# Editing a nanobody against a YhcG N-terminal domain-containing protein

The starting design was a 117-residue nanobody set against a YhcG N-terminal domain-containing protein from Chromatiaceae, possibly just one domain of it. All structures here, and all gains, losses and neutral effects, were computed rather than measured.

Target sequence: MSEPNDLNDAPDRLLGELRGMITDAREQLAQTANAALTMLYWNLGSRLHREILGEKRAEYGTQIVAAVGRQLSGWLGSAFSEENLWRMIQFAEAFSSKPRRLTRR

Starting nanobody: QVQLVESGGGLVQAGGSLRLSCAASGITLSSAINAWYRQDPGKQRALVARIFMAGSTYYDDSVKGRFTISRDNAKNTVHLQMNSLKPEDTAVYYCNAFDYREKTHYWGQGTQVTVSS

A model of the two together, with the target as the first chain:
């Protein structure tokens, strides 16, 4: 087995190249995960927005979001709390309410 | 101490127009879901129009094309422009705001709209 000192003496250029490869891969994974989470939050918010948009009863629609938030946060963690679900609704509405971008090609 | 104060109601002839206003204090309306509800004598309040935080809107089928909900963020007000009014539009109209951070619905006192034939 080679000595630890042999590994510490590796050429600086090789170490720089290997560090660059590792850093680039980690950054790409983070960007991919962030994109997937963004689409998830948009989809959740969009679905909830549709559920409550035309709800005739003032408190019933907001009670649905509260109930869903309790269940999802209990199962999947605080990222899906009621308040975060409302932020996802706001997020989804903001993109869906820009018809100039949606109607332009 | 949230307050919603409606104004702009009154008596109008069929085919006429009214503009309802809802002035808010203690709450920022652009951060809330805002709505107009109406109440007919002896009935429960019914949704007329809703505007969400980023400005998407919903209208009851009975008022589509005649009523327009809007929000003025600078004045912290919500409005209901009521055109082509009919006698069946006669009701008390209520402003509603829901703030999800406080999980609370706020209501105004109501303003009477009366449409004569």
């Amino acid at each position: 087995m080679s000595e630890p000192n042999d590994l510490n003496d590796a050429p600086d250029r090789l170490l720089g190249e290997l560090r660059g490869m590792i850093t680039d891969a980690r950054e790409q994974l983070a960007q991919t995960a962030n994109a997937a989470l963004t689409m998830l939050y948009w989809n959740l918010g969009s679905r909830l927005h549709r559920e409550i948009l035309g709800e005739k009863r003032a408190e019933y629609g907001t009670q649905i979001v509260a109930a869903v938030g309790r269940q999802l946060s209990g199962w999947l963690g605080s990222a899906f709390s009621e308040e975060n679900l409302w932020r996802m609704i706001q997020f989804a509405e903001a993109f869906s309410s820009k018809p100039r971008r949606l109607t332009r090609r | 101490q949230v307050q919603l104060v409606e104004s702009g109601g009154g008596l109008v002839q069929a085919g006429g127009s009214l503009r309802l206003s809802c002035a808010a204090s203690g709450i920022t309306l652009s951060s809330a879901i805002n709505a107009w509800y109406r109440q007919d004598p002896g009935k429960q309040r019914a949704l007329v129009a809703r505007i969400f935080m980023a400005g998407s809107t919903y209208y009851d089928d009975s008022v589509k094309g005649r009523f327009t909900i809007s929000r003025d963020n600078a004045k912290n007000t919500v409005h209901l422009q009521m055109n082509s009014l009919k006698p069946e539009d006669t009701a008390v109209y209520y402003c509603n705001a829901f703030d999800y951070r406080e999980k609370t619905h706020y209501w105004g006192q109501g303003t009477q709209v009366t449409v004569s034939s």

Numbering runs sequentially along each chain, not by an antibody scheme. The binder's CDR2 lay across the target's His49, Ile52, Leu53 and Glu93, while CDR3 reached the helix bearing Glu82, Glu83 and Trp86. Binder framework residues Tyr37, Leu47, Asp60 and Trp107 met a target loop at Lys56 and Ala58. Each edit was made on the best design so far, called the current lead.

## Trial 1: Gly55→Ala

In the Gly55→Ala variant, predicted recognition of the target was intact. This CDR2 position hydrogen-bonded to the target's Glu93 through its backbone, which alanine did equally well. Elsewhere, binder Tyr100 gained a hydrogen bond to target Gln90, and binder Arg101 no longer sat near the like-charged target Arg87, without net benefit. Glycine stayed.

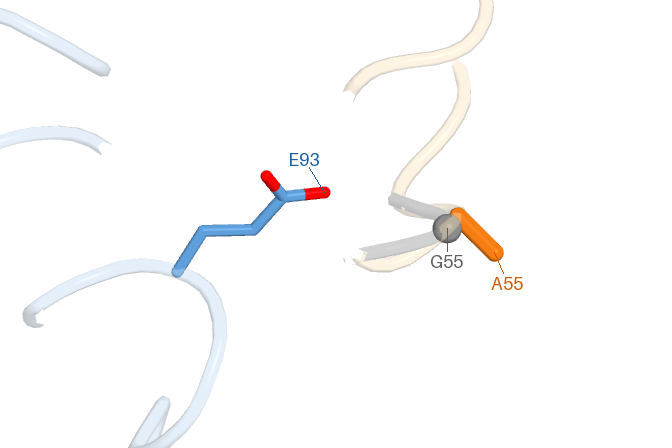
Gly55→Ala beside Glu93, with the old side chain gray, the new one orange and target residues blue. Dashes in these pictures mark polar contacts in a single prediction; a bond that most other predictions lack is treated as absent in the text.

## Trial 2: Ser56→Lys

Introduced into the current lead, Ser56→Lys produced a predicted loss in binding. The CDR2 serine had hydrogen-bonded through its hydroxyl to the target's His49 and Glu93. Lysine kept only the backbone bond and packing with Glu93, and formed no salt bridge. A short, well-placed hydroxyl apparently mattered more than an opposite charge, and serine stayed.

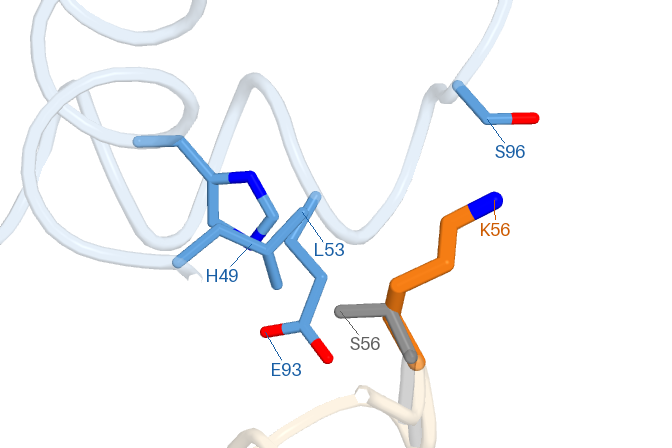
Ser56→Lys with the target's His49, Leu53, Glu93 and Ser96.

## Trial 3: Ser56→Arg

Carrying Ser56→Arg, the binder was predicted to bind worse than the current lead. The variant could not be placed reliably on the target, so its contacts were unknown. Arginine may, like lysine, have been too long to replace serine's bonds to the target's His49 and Glu93. The edit was dropped.

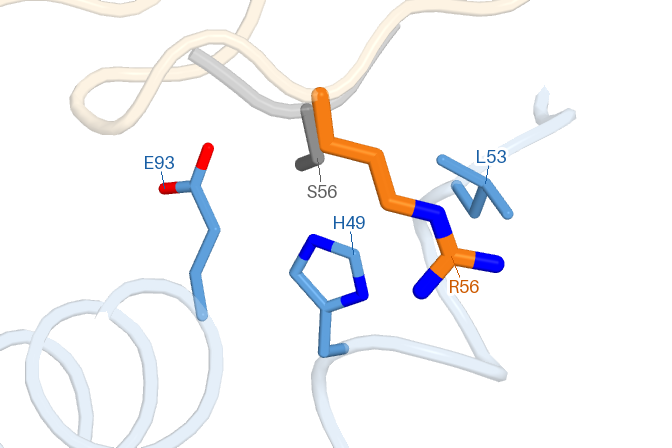
Ser56→Arg with the target's His49, Leu53 and Glu93.

## Trial 4: Met53→Asn

In the Met53→Asn variant, modelled recognition was poorer. Both residues, in CDR2, packed against the target's Gln90 and made a backbone hydrogen bond to its Glu93. Binder Tyr100 even gained contact with Gln90, and binder Arg101 drew clear of target Arg87. The contacts did not explain the loss, though asparagine offers less nonpolar surface. Methionine stayed.

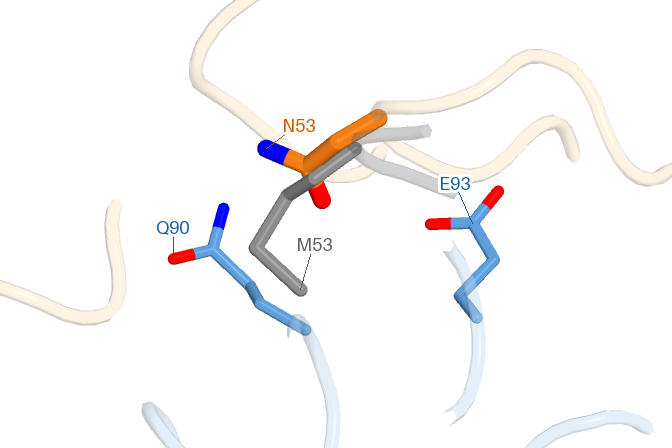
Met53→Asn with the target's Gln90 and Glu93.

## Trial 5: Tyr100→Trp

Introduced into the current lead, Tyr100→Trp produced a predicted gain in binding. The CDR3 tyrosine had rested on the target's Glu83 and Trp86. Tryptophan kept those contacts and extended to Arg87 and Gln90, on the next turn of the helix. Its broader ring probably covered more of this surface, including the nonpolar stems of polar side chains. This variant became the current lead.

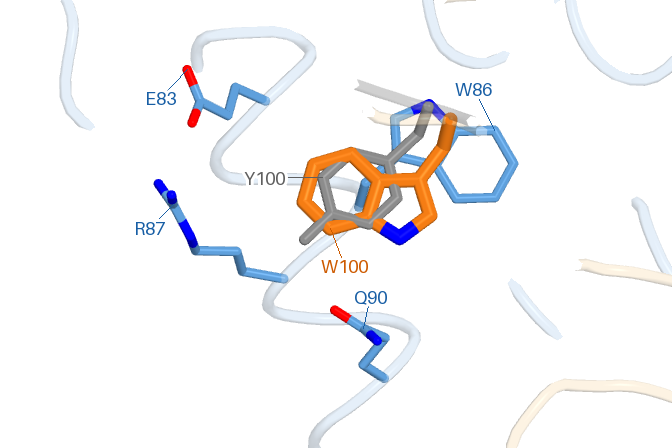
Tyr100→Trp with the target's Glu83, Trp86, Arg87 and Gln90.

## Trial 6: Gly55→Ala

Carrying Gly55→Ala, now alongside Trp100, the binder was predicted to bind like the current lead. The backbone bond to the target's Glu93 again survived, and nothing else changed at the interface. A methyl group seemed to fit without contributing, so the edit was not kept.

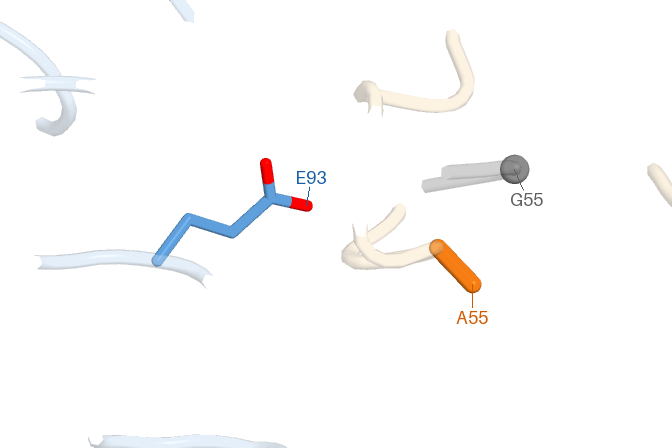
Gly55→Ala beside the target's Glu93.

## Trial 7: Tyr58→Met

In the Tyr58→Met variant, predicted recognition was poorer. The CDR2 tyrosine had lain against the target's Leu53 and Gly54, and methionine touched the same residues. The difference may have been in the quality of fit, since a flat, rigid ring can cover the backbone exposed at a glycine better than a flexible chain. Tyrosine stayed.

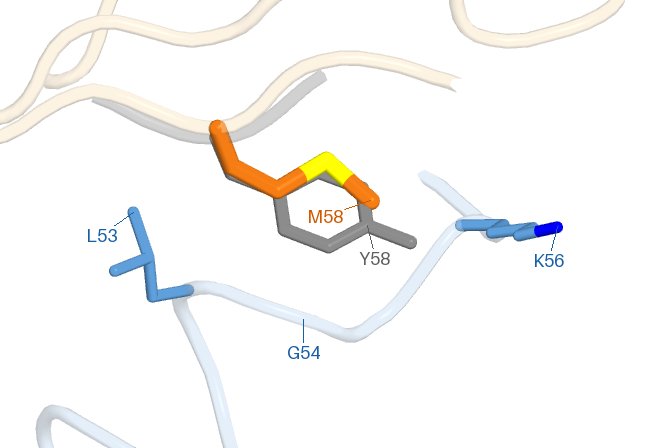
Tyr58→Met with the target's Leu53, Gly54 and Lys56.

## Trial 8: Phe52→Leu

Introduced into the current lead, Phe52→Leu produced a computed loss in binding. The CDR2 phenylalanine had packed against the target's His49, Ile52, Leu53 and Glu93. Leucine missed Ile52, suggesting that it reached less deeply into this largely nonpolar patch. Binder Arg50 gained packing with Leu53, but binder Tyr37 lost a hydrogen bond to the backbone of target Lys56. The edit was dropped.

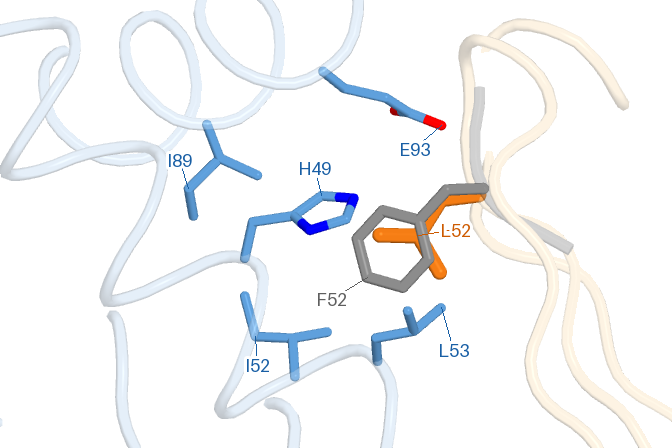
Phe52→Leu with the target's His49, Ile52, Leu53, Ile89 and Glu93.

## Trial 9: His105→Leu

Carrying His105→Leu, the binder was predicted to bind better than the current lead. The CDR3 histidine had hydrogen-bonded to the target's Thr62 and Ala58 backbone while packing against Ala58 and Glu59. Leucine retained only the Ala58 packing, and binder Phe52 newly touched target Ile89.

The contacts alone did not account for the gain. Burying polar groups means stripping away their water, and histidine's bonds may not have repaid that cost. The current lead now carried Trp100 and Leu105.

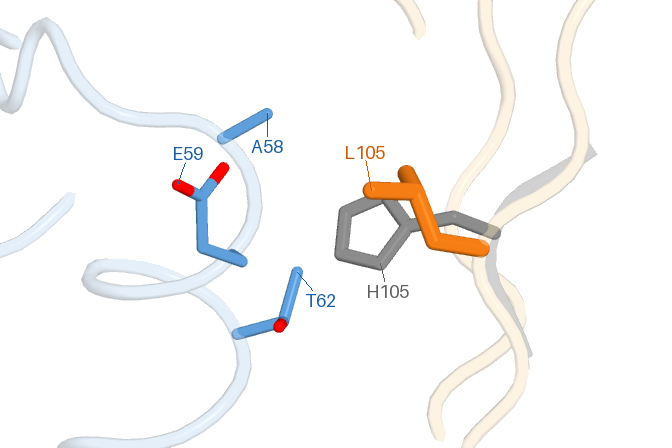
His105→Leu with the target's Ala58, Glu59 and Thr62.

## Trial 10: Phe52→Leu

In the Phe52→Leu variant of this new lead, modelled recognition was again poorer. Leucine held on to the target's His49 and Leu53 but gave up Ile52, Ile89 and Glu93. Ile52 was the contact lost in both backgrounds, hinting that reaching it mattered. Phenylalanine stayed.

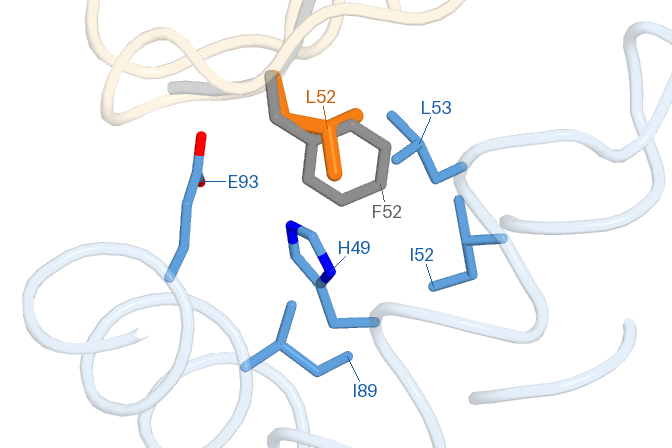
Phe52→Leu among the target's His49, Ile52, Leu53, Ile89 and Glu93.

## Trial 11: Gly55→Ile

Introduced into the current lead, Gly55→Ile produced a large predicted loss in binding. The backbone bond to the target's Glu93 remained, and the only contact lost was between binder Trp100 and target Gln90, which hardly explained so much. Since alanine had been tolerated, isoleucine's bulk and branching near the backbone may have strained the CDR2 turn. Glycine stayed.

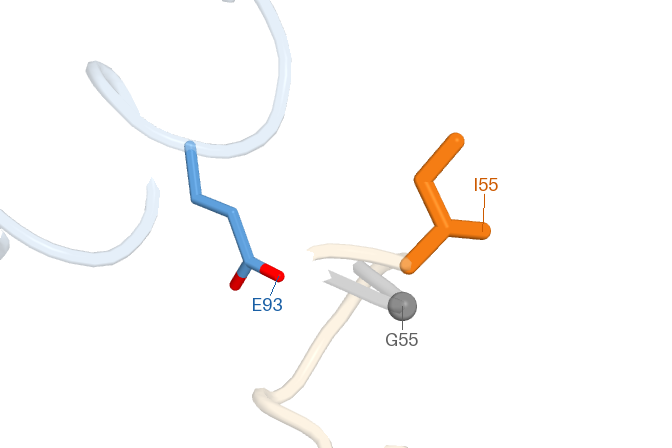
Gly55→Ile beside the target's Glu93.

## Trial 12: Ser56→Asn

Carrying Ser56→Asn, the binder was predicted to bind worse than the current lead. Asparagine touched the target's His49 and Glu93 and kept the backbone bond to Glu93, but its side chain hydrogen-bonded to neither. Binder Phe52 also lost target Ile89. Even a modest polar replacement apparently lacked serine's geometry, and it was dropped.

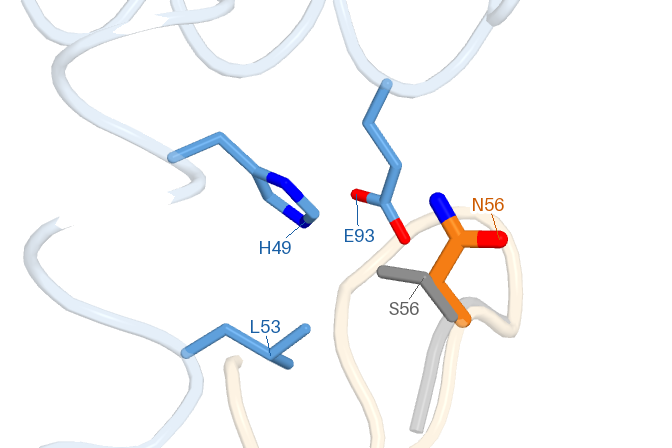
Ser56→Asn with the target's His49, Leu53 and Glu93.

## Trial 13: Tyr58→Phe

In the Tyr58→Phe variant, predicted recognition was intact. The ring still lay on the target's Leu53 and Gly54, and binder Ala54 picked up a contact with target Ala94. Taken with the methionine result, this suggested that the aromatic ring did the work and the hydroxyl was dispensable. With no gain, tyrosine stayed.

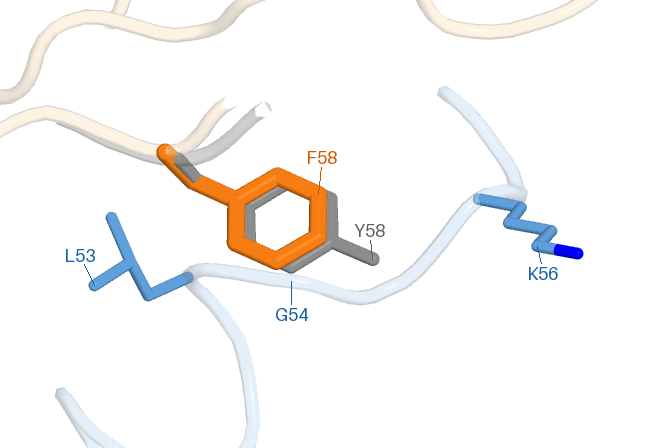
Tyr58→Phe with the target's Leu53, Gly54 and Lys56.

## Trial 14: Thr57→Leu

Introduced into the current lead, Thr57→Leu produced no net change in predicted binding. Both side chains only grazed the target's Leu53, so this CDR2 position probably gave the added nonpolar surface little to press against. Binder Phe52 lost its contact with target Ile89 at no evident cost. Threonine stayed.

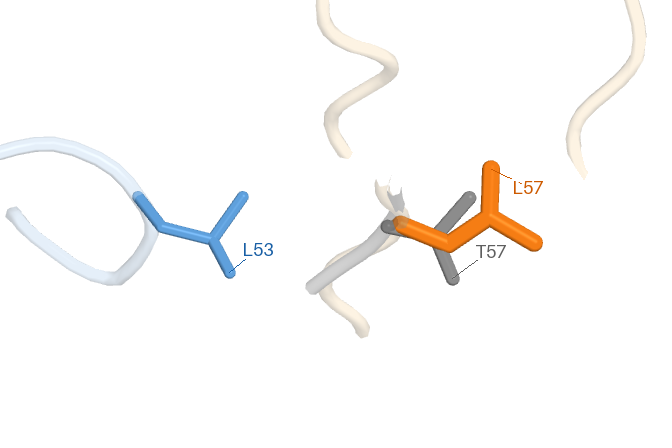
Thr57→Leu near the target's Leu53.

## Trial 15: Leu105→Glu

Carrying Leu105→Glu, the binder was predicted to bind far worse than the current lead. Glutamate still touched the target's Ala58, but binder Tyr37 lost its hydrogen bonds to the backbone of target Lys56 and Ala58, and binder Trp100 lost target Arg87. A partly buried negative charge near the target's Glu59 plausibly unsettled the fit against this loop. Leucine, the least polar residue tried here, stayed.

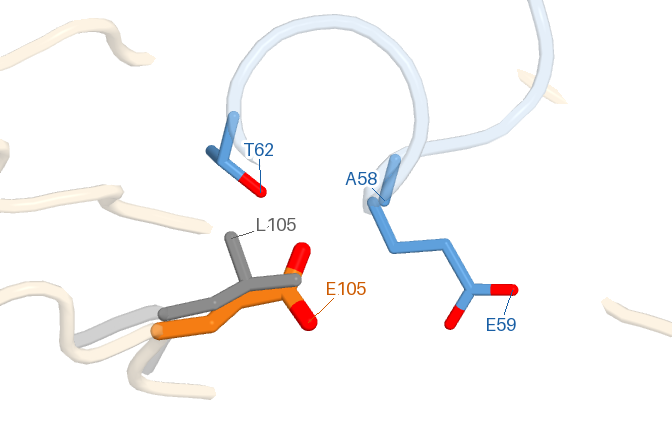
Leu105→Glu with the target's Ala58, Glu59 and Thr62.

## Trial 16: Arg50→Ser

In the Arg50→Ser variant, predicted recognition was far poorer, and no trustworthy binding arrangement emerged. The CDR2 arginine had packed against the target's Leu53 and hydrogen-bonded to the backbone of Ile52, Leu53 and Glu55. Carbonyls left exposed at a helix end suit arginine's positively charged tip, and serine was presumably too short to reach them. Arginine stayed.

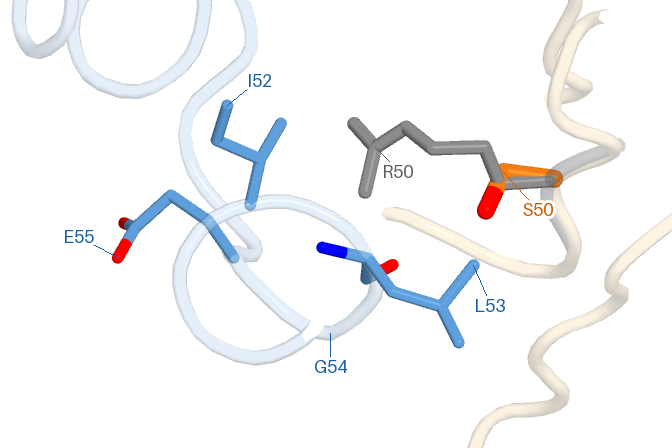
Arg50→Ser, laid onto the earlier design's pose, with the target's Ile52, Leu53, Gly54 and Glu55.

## Trial 17: Trp100→Tyr

Introduced into the current lead, the reversal Trp100→Tyr produced a computed loss in binding. Tyrosine packed against the target's Trp86 and Gln90 and added a hydrogen bond to Gln90, but gave up Glu83 and Arg87. As in trial 5, broad coverage of the helix seemed the more valuable feature. Tryptophan stayed.

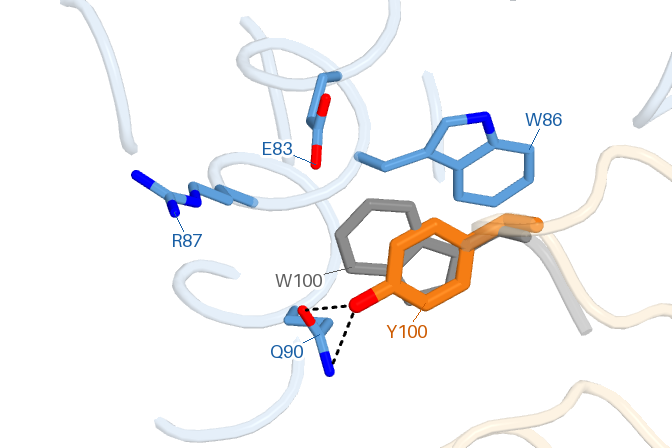
Trp100→Tyr with the target's Glu83, Trp86, Arg87 and Gln90.

## Trial 18: Phe52→Met

Carrying Phe52→Met, the binder was predicted to bind better than the current lead. Methionine kept the target's His49, Ile52 and Leu53 while releasing Ile89 and Glu93. Binder Trp100 and Lys103 also lost packing against target Gln90 and Glu82, respectively, so the gain did not come from added contacts. Unlike leucine, methionine still reached Ile52, and its flexible chain may have fitted the patch more comfortably than a ring. The edit was kept.

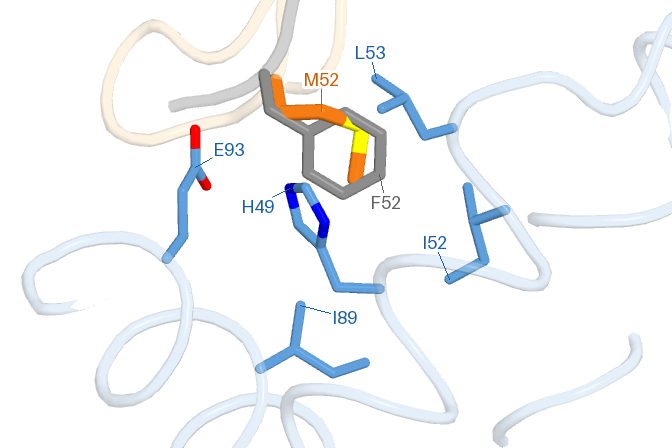
Phe52→Met with the target's His49, Ile52, Leu53, Ile89 and Glu93.

## The final design

The best design overall carried Phe52→Met/Tyr100→Trp/His105→Leu. It was predicted to bind far better than the starting nanobody, with a confidently modelled interface.

Final nanobody: QVQLVESGGGLVQAGGSLRLSCAASGITLSSAINAWYRQDPGKQRALVARIMMAGSTYYDDSVKGRFTISRDNAKNTVHLQMNSLKPEDTAVYYCNAFDWREKTLYWGQGTQVTVSS

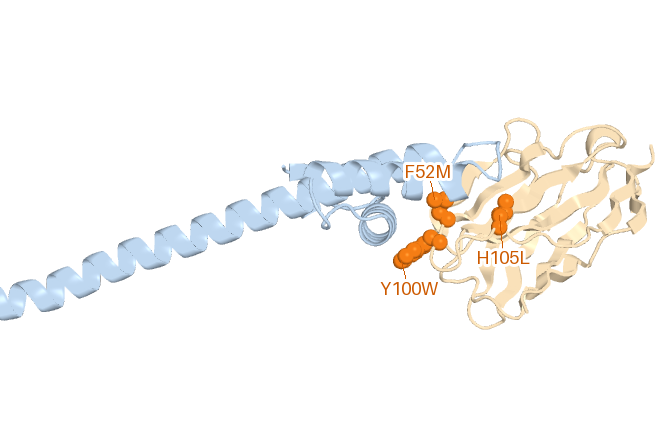
The whole final complex, with the target pale blue, the binder pale orange and side chains that differ from the start as orange spheres.

## What this target wants from a binder

Around the target's Ile52 and Leu53, the predictions favored arginine at binder position 50 to bond with the backbone, a nonpolar side chain at 52 that reached Ile52 (methionine best, then phenylalanine), and an aromatic ring at 58. Target Glu93 was held by the backbone of binder residues 53 to 56, where the favored choices were methionine at 53, glycine or alanine at 55, and serine at 56.

In CDR3, the predictions favored tryptophan at 100 over the target's Trp86 helix and nonpolar leucine at 105 against its Ala58. The binder's framework contacts with target Lys56 and Ala58 persisted in the final design, though those positions were never edited.

The predictions weighed most heavily against serine at binder position 50, isoleucine at 55 and glutamate at 105. They also disfavored leucine at 52, asparagine at 53, larger polar residues at 56 and methionine at 58.